# Substitutions in a minibinder against a 2'-5' RNA ligase family protein

The target is a 2'-5' RNA ligase family protein from Propionibacteriales, or possibly one domain of it.

Target sequence: MYPGHSVLQVPVPPLEEYVRGRTAHYDPSYLGVGPAYVHAHVTALGPFVDELTEDVERRVAAVAAETEPFDFVLERIGRFPDGMLHLLPEPDEGFRKLTARLVAEFPGFPPYAGRFDAIPHLTLDQVSVEVTVESTLALLDGMLPTSCRAERLDLAWYQPDSSRIVRSWRLG

Starting binder, 75 residues: MSSSFRRNGKIYKILEEMLEETIEEVREKMKKNKDAKKRKELKEILENLEEMRKYYWPGPSVPIYFRIIRKLLEQ

The predicted pose of the binder on its target:
């Protein structure tokens, strides 16, 4: 049984129906509980802490308070070498600054364990015999470009049948 | 040197073990499957999983990570 993990992430409500649908398609046990859960997101830092202590909460809150809300557009699709399809936020500077502040505050949690640089992205799907860049763009037809605003930082817990938002902070 | 990530390594180790188990299951399915089209499909899945392993990708999008596992465990 997967024990679960947390992620600090920025919700992206305009893409929620698409991302939630893909989640339900692959594994509905990872559908989040509660009305605050937004499946579509850009990861700021994860995996993160196993437990939200008062010290961790205070330190994340400080990073969120010093990060101004920012706008971005989702239009460009990318593909990582492992076949993960994603959207690239443009500009992505706000996400990069947020992650850098979080890493400075929590140096024990480098993205990807420090093995390569994280790039801001919204995960869409995984390439397979049925999923291609072309088929994914067709499903998103009429949705792109999507104007978005980053204004909230969520601490999400990911676990089968128990995925939820543990805490949220306003940016700024 | 070990690939374990000692500081936050427990979750990464679990995900790496799940990934290695999935890779082995795909390899065994490839050995058993004689249909050339099916073997090509499995080979592409294997190549993507091996890229995940190369980058130690646990993926913050847990559903995408586990969908490959579910596809390979469902008959």

The site spans target strand residues such as H5, M84 and Q126, helical Y26 and Y30, and loops carrying P47, P81, D82 and F109 through F116. All structures and outcomes here are computed, with no experimental confirmation. Each variant is compared with the baseline, the best design up to that point.

## F5->D/Y55->R

Q: What does F5->D/Y55->R do?

A: It scores level with the baseline, which stays. In helix 2, binder R55 lies against target P81 and F116 as the tyrosine does, suggesting that a ring is dispensable there. In helix 1, binder F5 has no steady partner, and D5 only grazes target G108.

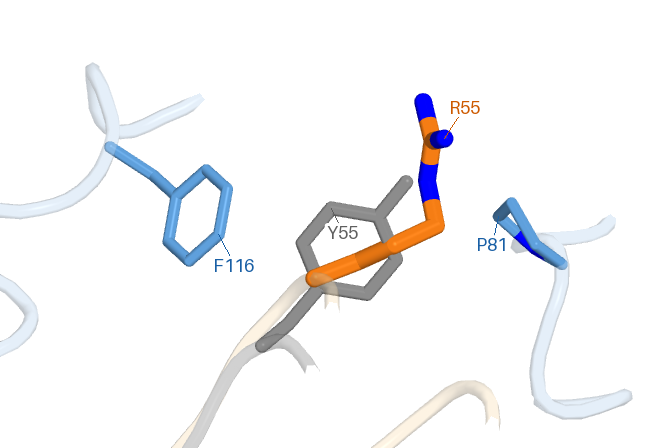
Y55->R beside target P81 and F116, with the old side chain gray, the new one orange and target residues blue. Throughout, dashed lines are the polar contacts of just the one model drawn; some don't hold up in repeat predictions, and the text doesn't count them.

## Y12->V/R67->Y

Q: How does Y12->V/R67->Y compare?

A: Predicted binding is weaker. Binder Y12 rests on target P47 and A113 and hydrogen-bonds to the A113 backbone, whereas the short valine just brushes A113 and R115. In helix 3, binder Y67 meets target Y26 and D27 more fully than arginine does, but gives up the positive charge. Either substitution could be responsible.

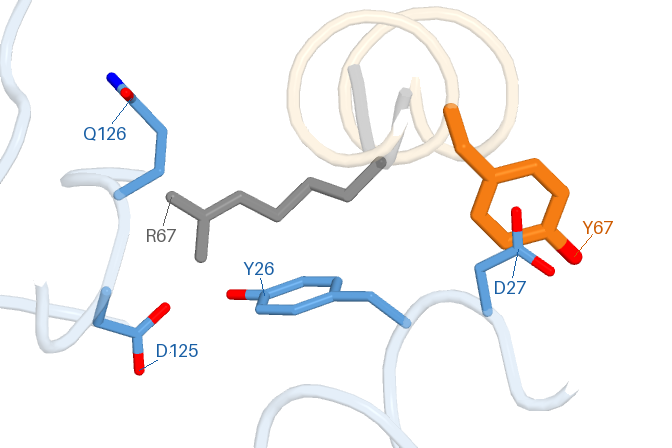
R67->Y with target Y26, D27, D125 and Q126.

## N8->H/Y12->F/I68->F/R70->N

Q: What follows from N8->H/Y12->F/I68->F/R70->N?

A: The set is expected to hurt. Binder H8 keeps the asparagine's hydrogen bond to the target P47 backbone, but binder F12, lacking tyrosine's hydroxyl, holds no steady contact. Binder position 68 trades target Q126 for Y26, and position 70 has no lasting partner either way. No single cause can be picked out.

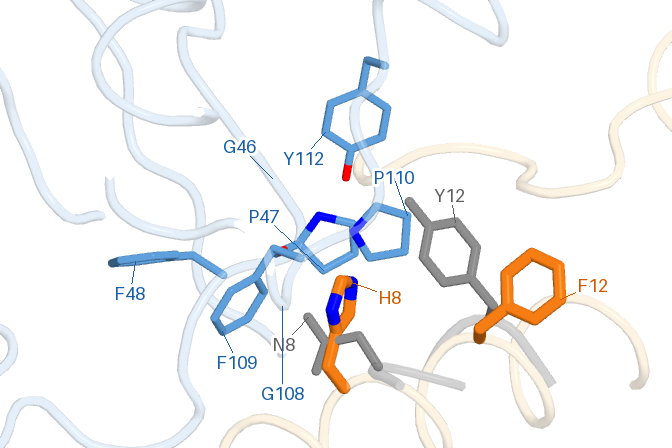
N8->H and Y12->F near target P47, F109, P110 and Y112.

## N8->M/V62->N

Q: How does the binder fare with N8->M/V62->N?

A: It scores far below the baseline and has no reliable modelled placement. Methionine cannot make the side-chain hydrogen bonds of binder N8. Binder V62, in helix 3, has no steady target contact, so a polar replacement might instead disturb the binder's own fold. Both explanations are conjecture.

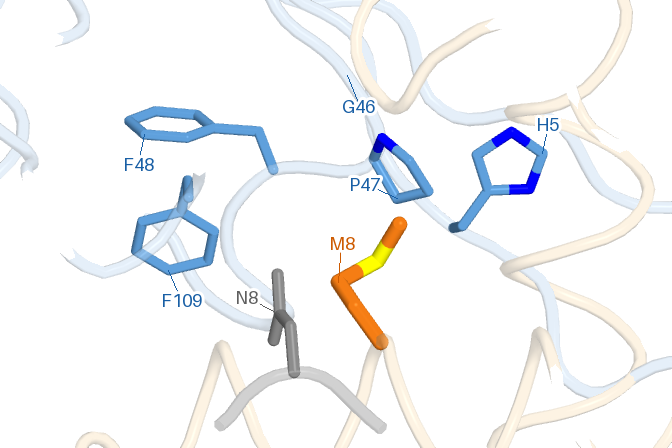
N8->M overlaid on the baseline's pose, with target H5, P47 and F109.

## F5->L/N8->P

Q: What is the effect of F5->L/N8->P?

A: Predicted binding is essentially unchanged, and the baseline stands. Binder L5 makes no steady contact, while P8 keeps target F109 and loses the hydrogen bond to P47. Losing that bond therefore seems insufficient to explain the result with N8->M/V62->N.

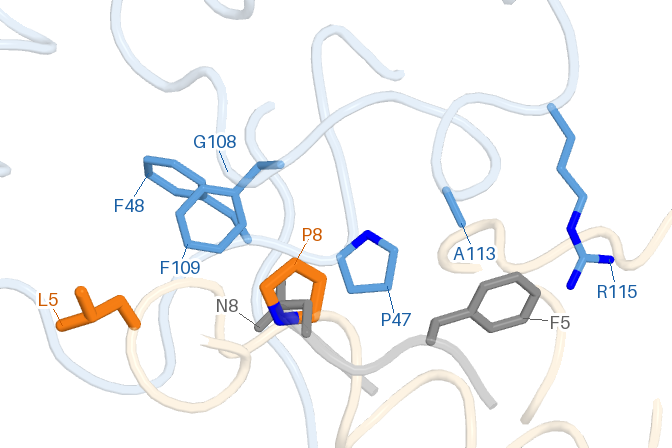
N8->P and F5->L near target P47, G108 and F109.

## E41->D/R67->K

Q: Does E41->D/R67->K make a difference?

A: It scores below the baseline, although both charges are preserved. In helix 2, binder D41 still touches target V129. Binder K67 lies against target D27, where arginine only skims Y26. These contacts do not explain the decline.

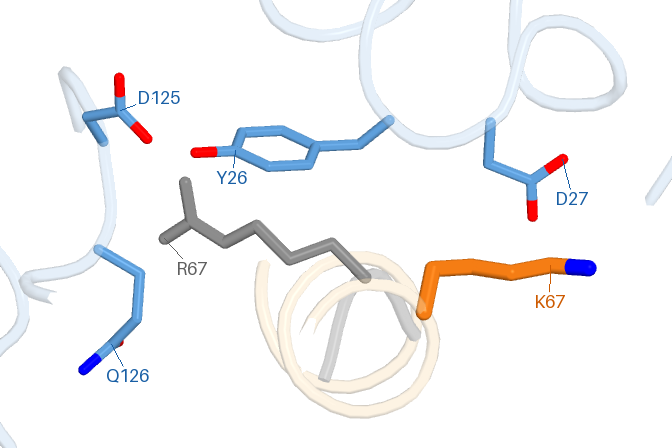
R67->K with target Y26, D27, D125 and Q126.

## Y12->R

Q: What happens with Y12->R alone?

A: It scores about even, leaving the baseline in place. Binder R12 keeps none of the tyrosine's contacts with target P47 and A113, and the pose shifts. The new placement may compensate, so lost tyrosine contacts alone need not account for the valine and phenylalanine results.

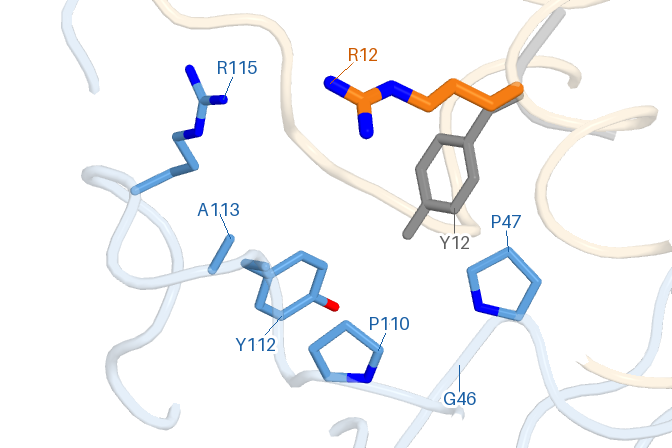
Y12->R near target P47, Y112, A113 and R115.

## E41->L/E51->R/R67->K/K71->N

Q: Where does E41->L/E51->R/R67->K/K71->N land?

A: Predicted binding is much weaker, and no pose is trustworthy. In the baseline, binder E41 meets target V129, E51 meets P81 and D82, and K71 meets Y26. The variant alters charge at all three and also repeats R67->K, so the cause remains unresolved.

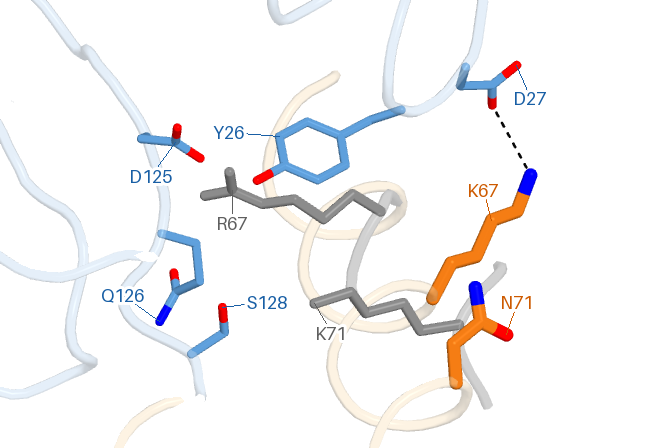
R67->K and K71->N with target Y26, D27, Q126 and S128.

## M52->R/P63->I

Q: What comes of M52->R/P63->I?

A: Predicted binding is stronger, and this variant becomes the baseline. In helix 2, binder R52 keeps methionine's packing against target D82 and adds a salt bridge to it. In helix 3, binder P63 hardly reaches target Y30, while I63 fits against the rings of Y2, H5 and Y30. Charge pairing and fuller nonpolar packing may both contribute.

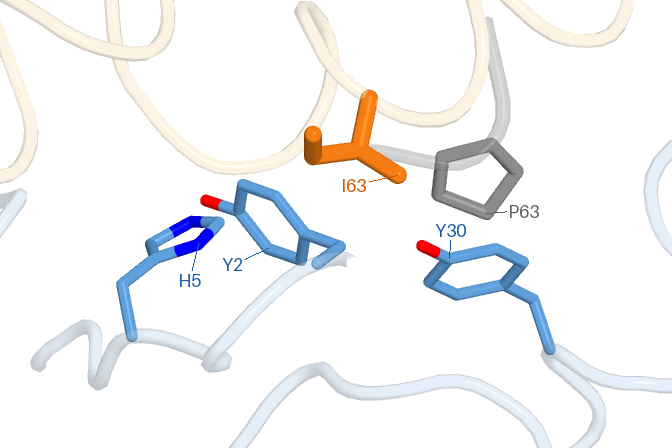
P63->I with target Y2, H5 and Y30, the earlier binder overlaid on the variant's pose.

## E44->L/Y55->H/W57->L/P58->L

Q: How does the binder fare with E44->L/Y55->H/W57->L/P58->L?

A: The set is expected to help and is carried forward. In helix 2, binder L44 reaches target S128 and V129, where glutamate has no steady partner. Binder H55 retains target P81 but releases F116. In the following loop, binder L57 settles against target D82 and F116, whereas tryptophan only grazes Y112.

Binder L58 touches target Y112 less than proline does, while binder Y12 gains packing and a hydrogen bond to that residue's backbone. The added nonpolar contacts plausibly help, though no substitution is tested alone.

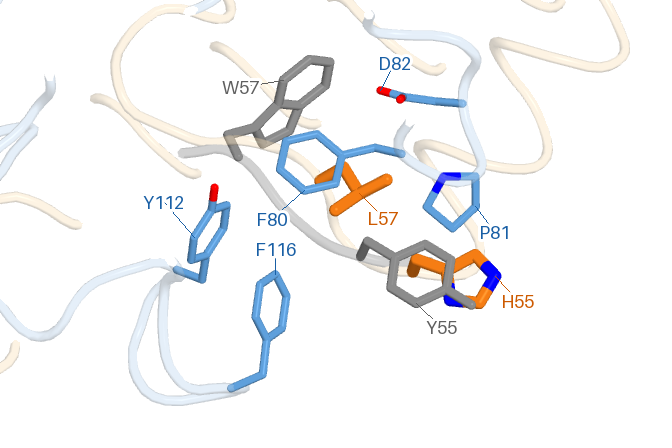
W57->L and Y55->H with target P81, D82, Y112 and F116.

## Y65->Q

Q: What does Y65->Q do on its own?

A: It scores above the baseline and replaces it. In helix 3, binder Y65 lies against target M84 and Q126, while glutamine keeps only M84. Binder R52 now hydrogen-bonds to target Q126, binder Y56 does so to R115, and binder L57 trades F116 for P81. Removing the bulky ring may leave room for these polar contacts.

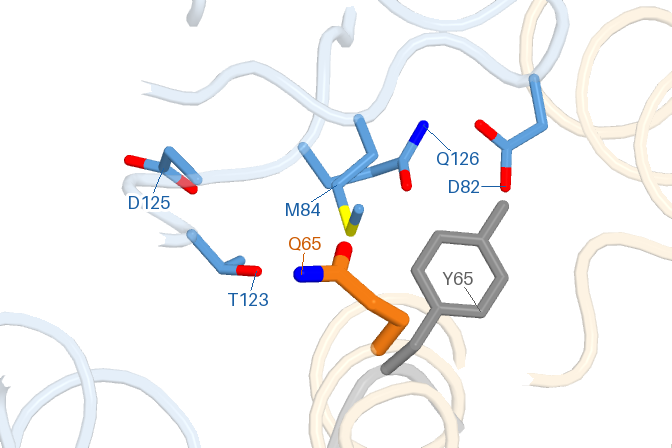
Y65->Q with target D82, M84, T123 and Q126.

## F5->D/N8->L/N48->H/K71->D

Q: How does F5->D/N8->L/N48->H/K71->D compare?

A: It is expected to hurt badly. In helix 3, binder K71 lies against target H25 and Y26 and hydrogen-bonds to the H25 backbone; aspartate loses all of this, and cannot donate such a bond. Binder L8 gives up the bond to target P47, binder Y56 loses its bond to R115, and binder D5 remains peripheral.

In helix 2, binder H48 adds hydrogen bonds to target R79 and Q126, without rescuing the variant. The charge reversal at binder position 71 is a plausible but unisolated cause.

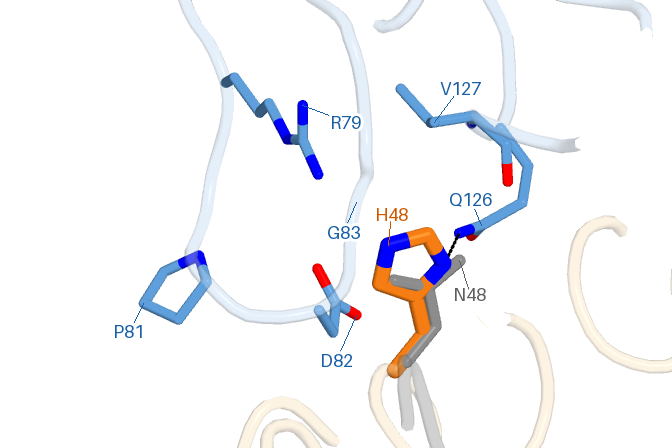
N48->H with target R79, D82, G83, Q126 and V127.

## I11->M/L57->F/I64->L/R67->A

Q: What is the effect of I11->M/L57->F/I64->L/R67->A?

A: Predicted binding weakens. Binder M11, in helix 1, adds target Y2, binder F57 adds F116, and binder L64, in helix 3, keeps Y30. However, binder R67 forms a salt bridge to target D27 in this baseline, which alanine cannot do, and binder Y56 loses its hydrogen bond to R115. The polar losses may outweigh the extra packing.

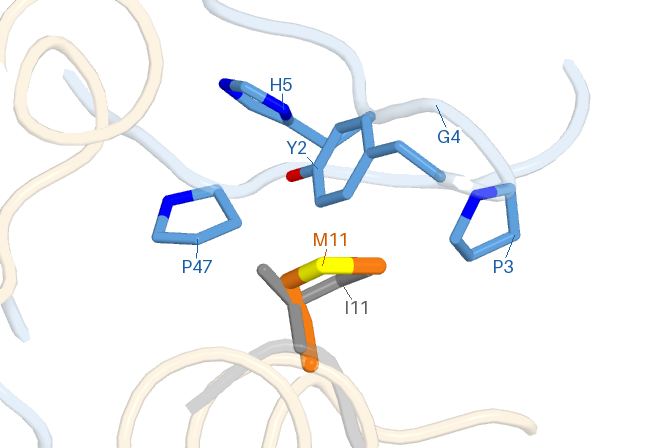
I11->M with target Y2, P3, H5 and P47.

## R7->Q/Y12->L/E16->T/Q65->W

Q: What follows from R7->Q/Y12->L/E16->T/Q65->W?

A: The variant scores below the baseline, and its pose shifts. In helix 1, binder L12 loses the tyrosine's hydrogen bonds to the target Y112 and A113 backbone, Q7 picks up target D50, and T16 drops a faint contact with R115. Binder W65 hydrogen-bonds to target Q126 while binder R52 stops doing so. This fits the idea that a large ring at 65 competes with R52, though the other substitutions may matter too.

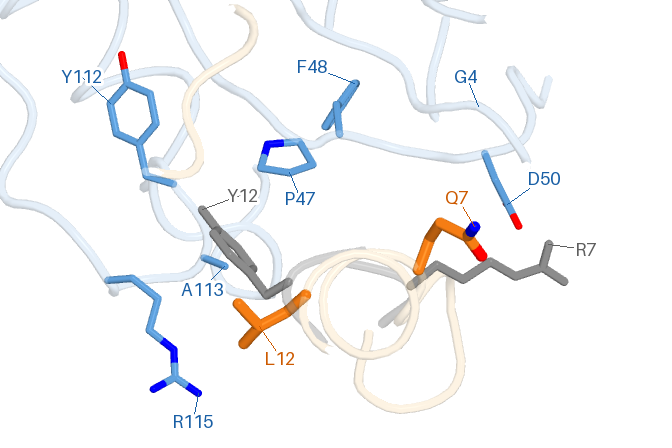
Y12->L and R7->Q near target P47, D50, Y112, A113 and R115.

## G9->E/I11->V

Q: Does G9->E/I11->V make a difference?

A: Predicted binding holds about steady, so the baseline is retained. In helix 1, binder position 9 has no lasting target contact with either residue. Binder V11 reaches target H5 and P47 as isoleucine does, suggesting that the smaller branched side chain suffices.

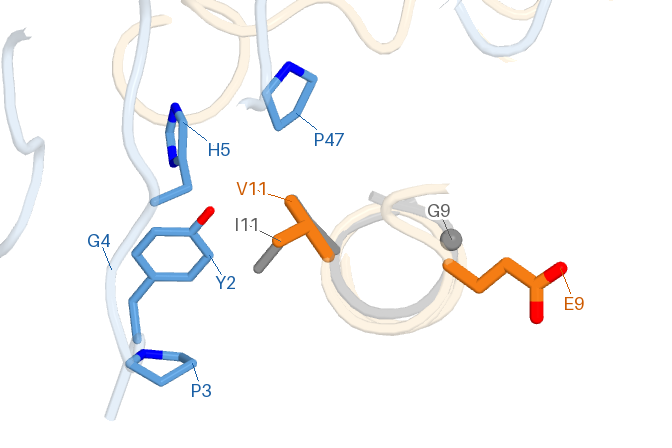
I11->V and G9->E near target Y2, P3, H5 and P47.

## The resulting design

The best design carries E44->L/M52->R/Y55->H/W57->L/P58->L/P63->I/Y65->Q. It scores far above the start, and its interface is predicted with confidence.

Final sequence: MSSSFRRNGKIYKILEEMLEETIEEVREKMKKNKDAKKRKELKLILENLEERRKHYLLGPSVIIQFRIIRKLLEQ

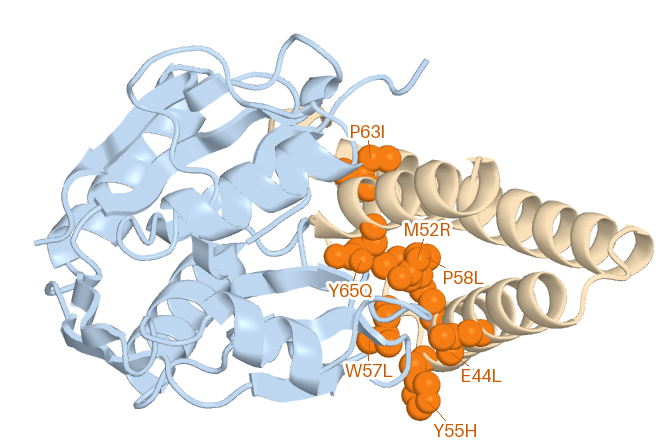
The whole final complex, with the target pale blue, the binder pale orange and side chains that differ from the start as orange spheres.

## What this target wants from a binder

The predictions favor nonpolar packing combined with well-placed polar partners, although most evidence comes from grouped substitutions. Favored designs have branched hydrophobic side chains at binder 11 against target H5 and P47, at 44 against V129, at 57 against P81, and at 63 against Y2, H5 and Y30. Binder P60, never varied, sits against target V7, T43, G46 and P47.

They also carry positive charges: binder R52 for target D82, R67 for D27, and K71 for the H25 backbone. Binder N8, Y12, N48 and Y56 hydrogen-bond to target loops, although proline at 8 and arginine at 12 are tolerated in the starting design. The clearest single preference is glutamine over tyrosine at binder 65, beside target M84 and Q126.

The predictions argue against large rings at binder 65 and suggest caution in replacing R67 or K71, or putting valine, leucine or phenylalanine at 12, since every variant doing so scores lower. Extra contacts alone do not ensure stronger predicted binding, especially when existing salt bridges or hydrogen bonds are lost.